# Reshaping a minibinder against a malonate decarboxylase operon regulator

The starting design was a 76-residue minibinder that laid its four-stranded sheet across helices of the malonate decarboxylase operon regulator from Acetobacteraceae. Nothing was measured experimentally: all structures and binding effects here are computational predictions.

Target sequence: MPSLDIPAPPPVSGTPLPESLPAEIAVRLEADIVMLRLPPGQWLREEEVSSRFGVSRSPVREAMRLLEADGLLKRHPRRGSQVTPLSLKHLDAVQACRAPLEGLAAAGTARHAEREVIASLEMAVEAMAAAQAASHPEAAFHANVRVTGILHAECGNPVLARLLSSLDKQAMRYRYLSYQRLPSVVLQSVKANHALLVAIRSRDETLARSLTEELIQANWLALQQLFAAP

Starting binder: MKRKAFVFQVDREYSEEEAEELLERAEEIVRELGGEPKRVRVLFFRTIGLDFLVFGIESRSGRRFVFIFMLPRRRR

Predicted structure:
Amino acid sequence: MPSLDIPAPPPVSGTPLPESLPAEIAVRLEADIVMLRLPPGQWLREEEVSSRFGVSRSPVREAMRLLEADGLLKRHPRRGSQVTPLSLKHLDAVQACRAPLEGLAAAGTARHAEREVIASLEMAVEAMAAAQAASHPEAAFHANVRVTGILHAECGNPVLARLLSSLDKQAMRYRYLSYQRLPSVVLQSVKANHALLVAIRSRDETLARSLTEELIQANWLALQQLFAAP
Amino acid sequence: MKRKAFVFQVDREYSEEEAEELLERAEEIVRELGGEPKRVRVLFFRTIGLDFLVFGIESRSGRRFVFIFMLPRRRR
């Protein structure tokens, strides 16, 4: 996918033709959950969401069911939904799966990526590095999400891509937290992704796999420290 | 070390014409810093809760500039 792909502007009316309304609501709530604007454990009522977006409760209920299916909300009968708490146990479960699966995706990308994909990856890593240099961890996080999104899409295995898409729903809050709280994680990620680019350019699947696994394992150890305090 | 990095949060919806304005602004900053834009690379993608626009600008002298614009996600 070329780095010059700029999406079309919205329709003349300024309101683009939407996907379904529940999907759009879900995307907006997901962003709030991932970026901790709706913190872990917070209660979320249909009425509050309906009021916030100026829509009826029916699409809100469906949007919240989508988030429940993704594991971002927990439904409690008669009480509503709660933003799923974070925990060391859940962190360990997620990262144990992420390390080998992301490694497989990186290896697949090294095998399959064409020149245009590699160019897009190079620009995404350059954006990560630029954000890190500017002490802007949120921009670095978003650039990193692009990096992993490319690895998932271009790994040559659509089954793996689907598994990682699902796993990301549970991982993204930990990834965001690591960038916001742990400057060493941002720096390590920039360095590892530069090395990963070299491995991908040289078609070195084994190195791409190990660099990615080691980075996730290092990030996992650093994140555990945040949860170790009594 | 040879790269200058700029990150901007944009609070309004954008259009193709407004993206061109952002590039013009980025090029003005390069000129204010004594560079002459020679080559521009662009990356755009949708991310969690926003759109992400990157310009990589290389000046005639070989200096490199990276501009990141974090844009409100357009309604759907």

The binder's Leu43 and Val54 rested on target Met123, beside a salt bridge from binder Arg41 to target Glu126. Binder Phe45, Thr47, Leu50 and Phe52 gathered around target His142. From a loop, binder Ile48 reached a hydrophobic pocket formed by target Ala31, Val34, Phe141 and Met172.

Each candidate made replacements in the best binder so far, called the reference.

## 1. A5V and G56D

After A5V and G56D, predicted affinity was far lower. Binder Ala5 had rested on target Ala130, and binder Gly56 had grazed target Met123. The candidate could not be placed reliably. Extra bulk or a buried charge may have disrupted the close fit.

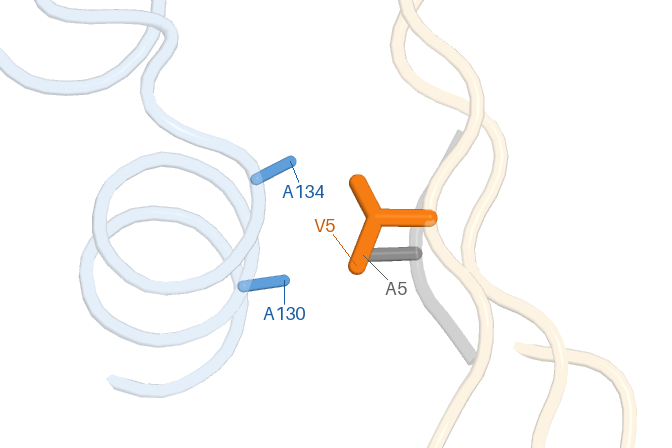
A5V beside target Ala130 and Ala134, with the old side chain gray, the new one orange and target residues blue. In every panel, a dashed line is a polar contact in that particular model; the text follows the consensus of the predictions, so the two can differ.

## 2. L43Q, I48G and V54T

For L43Q, I48G and V54T, binding was expected to fall sharply. No dependable complex emerged. Glycine removed the binder's pocket-filling side chain, while glutamine and threonine brought polarity to positions that had covered target Met123. Lost hydrophobic packing was a plausible cause.

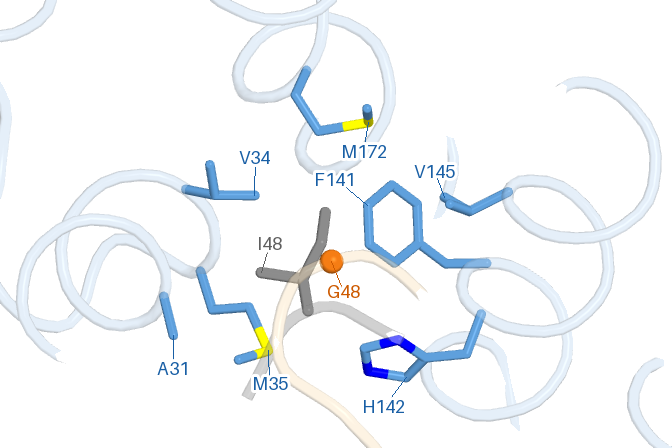
I48G overlaid on the earlier pose, among target Ala31, Val34, Phe141 and Met172.

## 3. E16W, L43Q and F45E

E16W, L43Q and F45E left a much weaker predicted binder. Binder Trp16 gained packing along target Ile6 to Pro9. Binder Gln43 hydrogen-bonded to the backbone of target Ser120 but lost target Ala124, and binder Glu45 formed a salt bridge with target Arg146 but lost target His142. The new bonds perhaps failed to repay the cost of stripping water from polar groups.

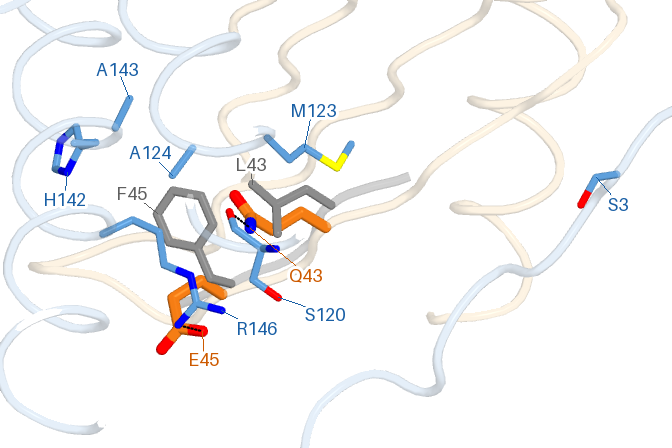
L43Q and F45E with target Ser120, Met123, His142 and Arg146.

## 4. V7L, E13A and Y14L

Binding was computed for V7L, E13A and Y14L, which hurt it greatly. Binder position 7 still met target His136, while loop positions 13 and 14 had no lasting contact before or after. However, the binder shifted, separating its Leu43, Phe45 and Ile48 from target Ala124, His142 and Phe141, respectively, which may explain the loss.

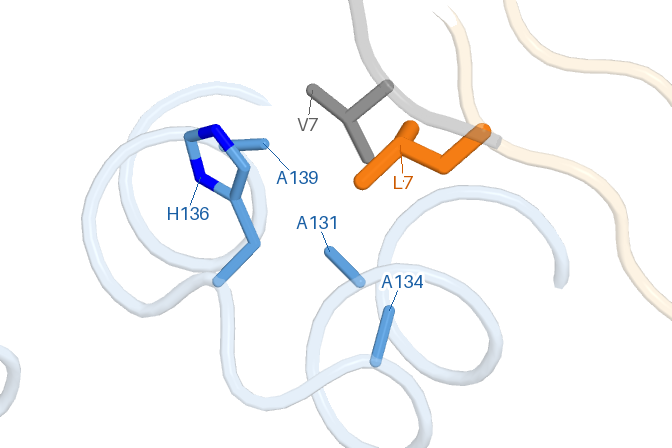
V7L near target Ala131, Ala134, His136 and Ala139.

## 5. E18V and F44V

Placed in the reference, E18V and F44V shifted predicted binding favorably, and both were carried forward. Binder Phe44 had lain against target Pro7. In a shifted pose, valine instead met target Pro10 and Val12 and made a backbone hydrogen bond to target Ser13, while binder Arg46 gained target Val12 and Leu17.

A compact, strand-favoring residue may have let the target's N-terminal stretch settle alongside the sheet. Binder position 18 made no steady contact either way, but an indirect contribution remained possible.

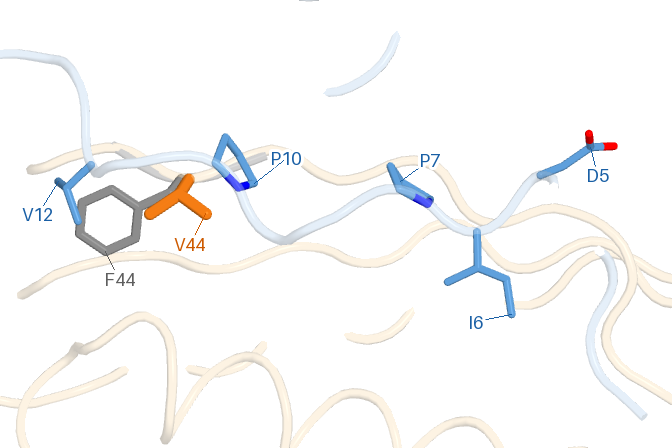
F44V alongside target Pro7, Pro10 and Val12.

## 6. E27L, F45M and R75K

After E27L, F45M and R75K, modelled affinity was much lower. Binder Met45 kept target Arg146 but lost His142, as glutamate had, suggesting that the aromatic ring mattered. Binder position 27 remained marginal, and binder Lys75 sat near target Arg52, where like charges could repel.

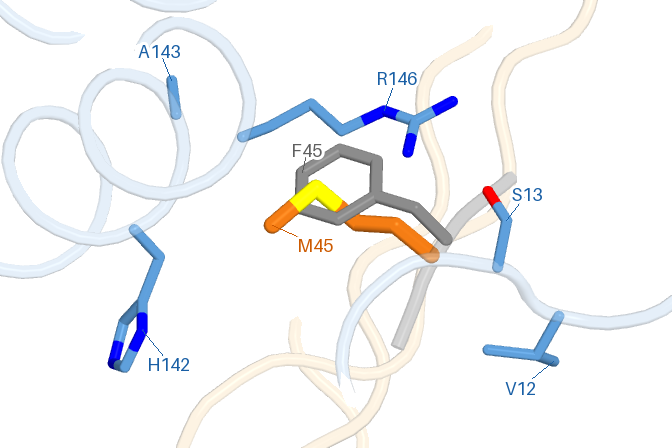
F45M beside target His142, Ala143 and Arg146.

## 7. A19V, K38P and R64N

For A19V, K38P and R64N, binding was predicted to fall. Binder position 19 stayed on target Pro9, while positions 38 and 64 lost faint contacts with target Asp5 and Glu126. Binder Phe45 and Met70 also lost target His142 and His136, respectively. Proline, lacking a backbone hydrogen-bond donor, may have distorted its strand.

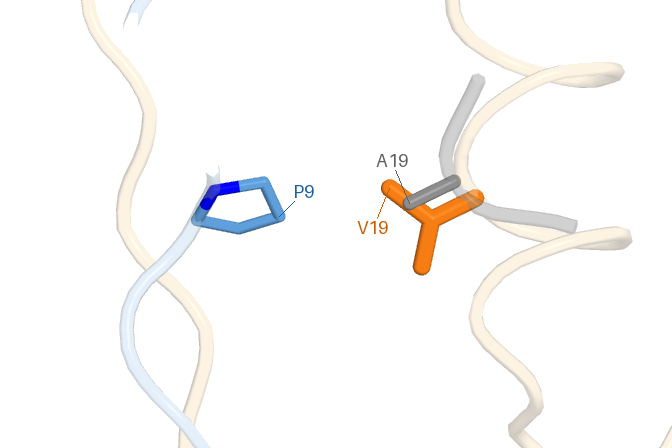
A19V next to target Pro9.

## 8. R41L, V42A and R46W

R41L, V42A and R46W left the binder far weaker in the prediction, with no trustworthy placement. Binder Arg41 had paired with target Glu126, which leucine cannot do. Binder Val42 had met target Pro10, and binder Arg46 had lain along target Val12, Ser13 and Leu17. Disturbing any of these could have contributed.

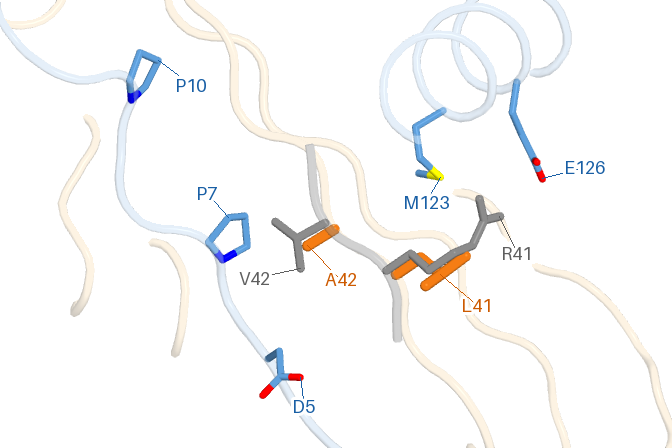
V42A and R41L with target Pro10, Met123 and Glu126.

## 9. L43M, V54M and R75P

Binding was modelled for L43M, V54M and R75P, which helped, so all three entered the reference. Binder Met43 preserved leucine's contacts with target Met123 and Ala124. Binder Met54 kept target Met123 and Ala127 and also reached Glu126. Nearby, binder Phe52 gained target Ala127, and binder Val66 regained target Glu126.

Flexible, nonpolar methionines may have fitted this helix more closely. Binder Pro75 also settled against target Arg28, which arginine had only brushed, removing a possible repulsion. The credit could not be divided.

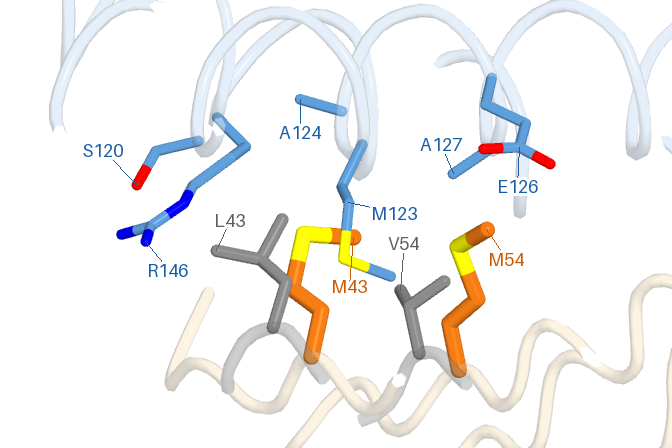
L43M and V54M against target Met123, Ala124, Glu126 and Ala127.

## 10. A5N and I48Y

Introduced into the reference, A5N and I48Y shifted predicted binding very unfavorably. No reliable arrangement was found. Asparagine added size and polarity where binder Ala5 had met target Ala130, while tyrosine enlarged the residue in the pocket by target Val34. This pair alone could not show which mattered.

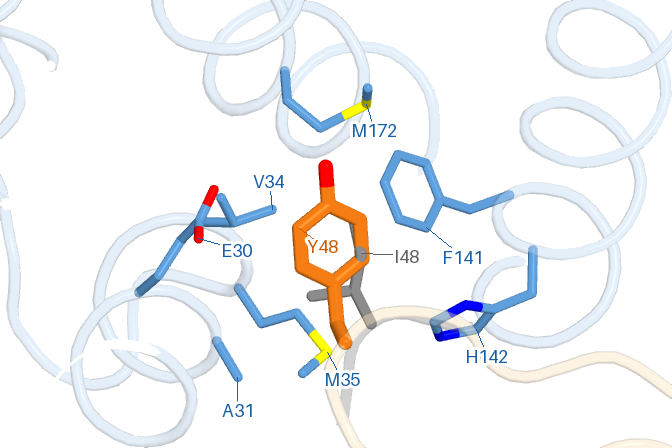
I48Y among target Ala31, Val34, Phe141 and Met172.

## 11. A5N and L50F

After A5N and L50F, computed affinity was far lower, again without a credible pose. Binder Leu50 had leaned on target His142, where phenylalanine might fit differently. The recurrence of A5N raised the suspicion that asparagine was poorly accommodated against target Ala130.

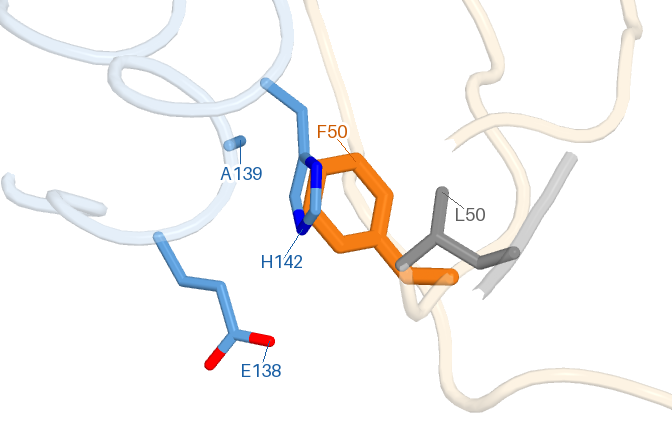
L50F overlaid on the earlier pose, near target Glu138, Ala139 and His142.

## 12. I48Y, L50F and M70Q

For I48Y, L50F and M70Q, binding was expected to decline. Binder Tyr48 kept the pocket contacts and added target Glu30, Met35, His142 and Val145. But binder Phe50 traded target His142 for Met35, and binder Gln70 only skimmed target His136, where methionine had covered both His136 and Ala139. These losses apparently outweighed any gain from tyrosine.

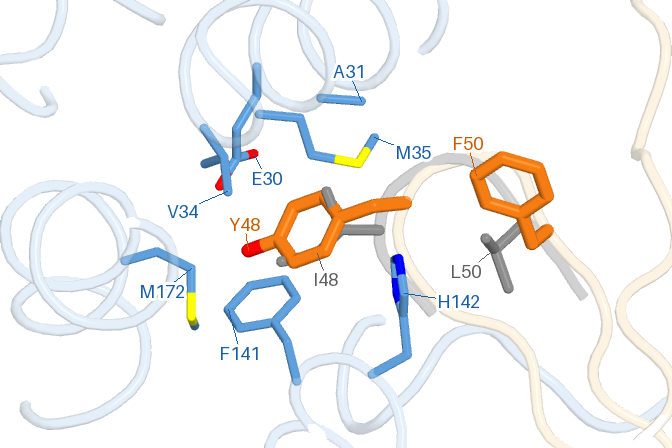
I48Y and L50F with target Val34, Met35, Phe141 and His142.

## 13. T47S, I48Y and M54V

T47S, I48Y and M54V left a predicted binder about as good as the reference, which was retained. Binder Ser47 preserved threonine's hydrogen bond to target His142, and binder Tyr48 again spread across the pocket. Binder Val54 lost target Glu126, and the binder's Leu50 and Phe52 also lost packing. Tyrosine thus seemed tolerable, although gains and losses may have cancelled.

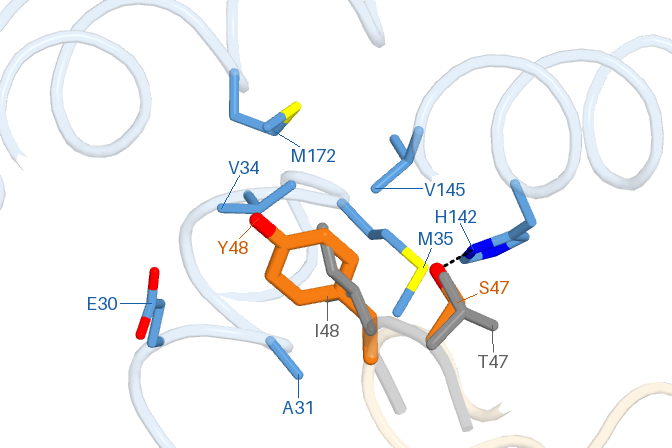
I48Y and T47S with target Val34, Met35, His142 and Val145.

## 14. L23Y, F45K and L50V

Binding was computed for L23Y, F45K and L50V, which hurt it severely and left the placement uncertain. Binder Leu23 had contacted target Leu4 and Ile6, while binder Phe45 and Leu50 had flanked target His142. Lysine may have been repelled by target Arg146, though the other replacements could also have spoiled the fit.

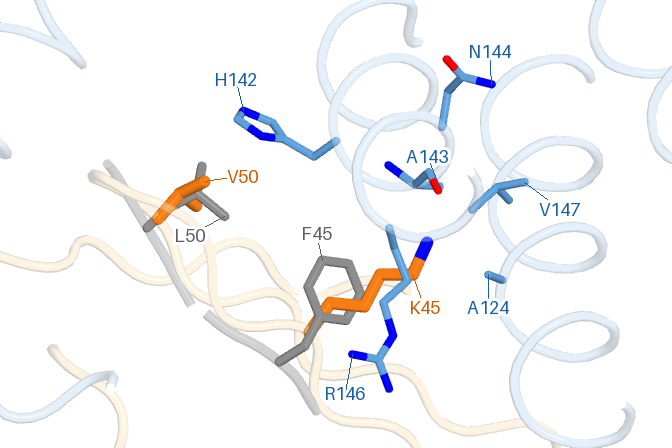
F45K and L50V overlaid on the earlier pose, near target His142 and Arg146.

## 15. A5N and M70Q

In the reference, A5N and M70Q moved predicted binding steeply downward. The binder adopted a different pose in which neither new residue held a contact, whereas its Ala5 had met target Ala130 and its Met70 had met target His136 and Ala139. Polar amides probably suited these alanine-rich surfaces poorly.

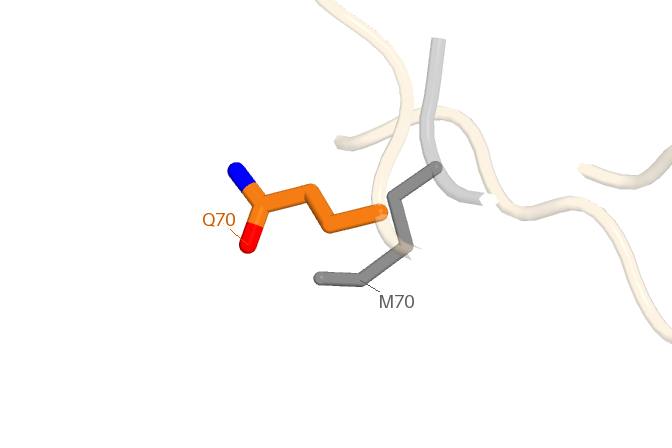
M70Q with the old binder overlaid on the new pose and no target residue near enough to draw.

## 16. L50F and M70Q

After L50F and M70Q, predicted affinity was much lower. Binder position 50 stayed on target His142, but binder Gln70 lost target His136 and scarcely reached Ala139, again suggesting that methionine's packing mattered. Candidate 12 differed only by also carrying I48Y and fell less, so tyrosine appeared to soften this pair's cost.

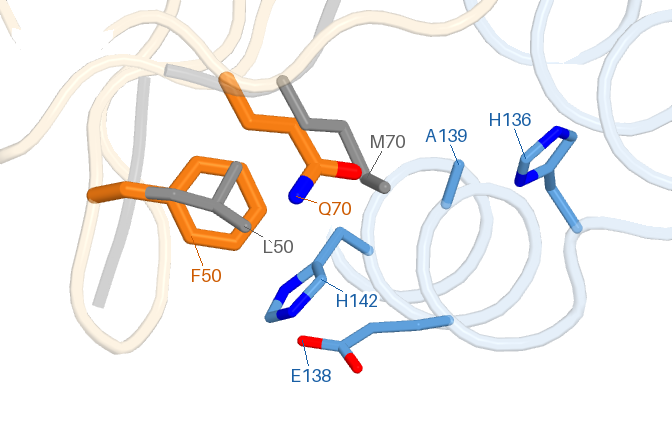
M70Q and L50F with target His136, Glu138, Ala139 and His142.

## The final design and what the target favors

Candidate 9 was the best overall. It carried E18V, F44V, L43M, V54M and R75P, had a confidently modelled interface, and was predicted to bind far better than the starting design.

Final binder: MKRKAFVFQVDREYSEEVAEELLERAEEIVRELGGEPKRVRVMVFRTIGLDFLMFGIESRSGRRFVFIFMLPRRPR

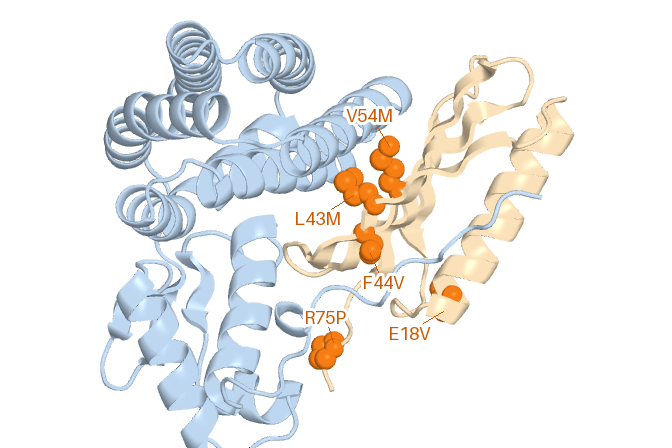
The final complex, with the target pale blue, the binder pale orange and side chains changed from the start as orange spheres.

The predictions favored a largely nonpolar sheet face. Methionines at binder positions 43 and 54 suited target Met123 to Ala127, with binder Arg41 supplying a salt bridge to target Glu126. Around target His142, the preferred binder residues were aromatic Phe45 and Phe52, aliphatic Leu50 and a small hydroxyl side chain at 47. The pocket by target Val34 accepted isoleucine or tyrosine at binder position 48.

Toward the binder's edges, the predictions favored small Ala5 against target Ala130, nonpolar Met70 across target His136 and Ala139, and uncharged Pro75 beside target Arg28. Compact binder Val44 suited the target's N-terminal stretch, although its partners varied, ending with Pro7.

They disfavored polar replacements at binder positions 5, 43 and 70, loss of the ring at 45, glycine at 48 and proline within the second strand. Because replacements came in groups, these preferences remained inferences. Added contacts alone did not ensure better predicted binding, and both improvements preserved the central packing on target Met123 and His142.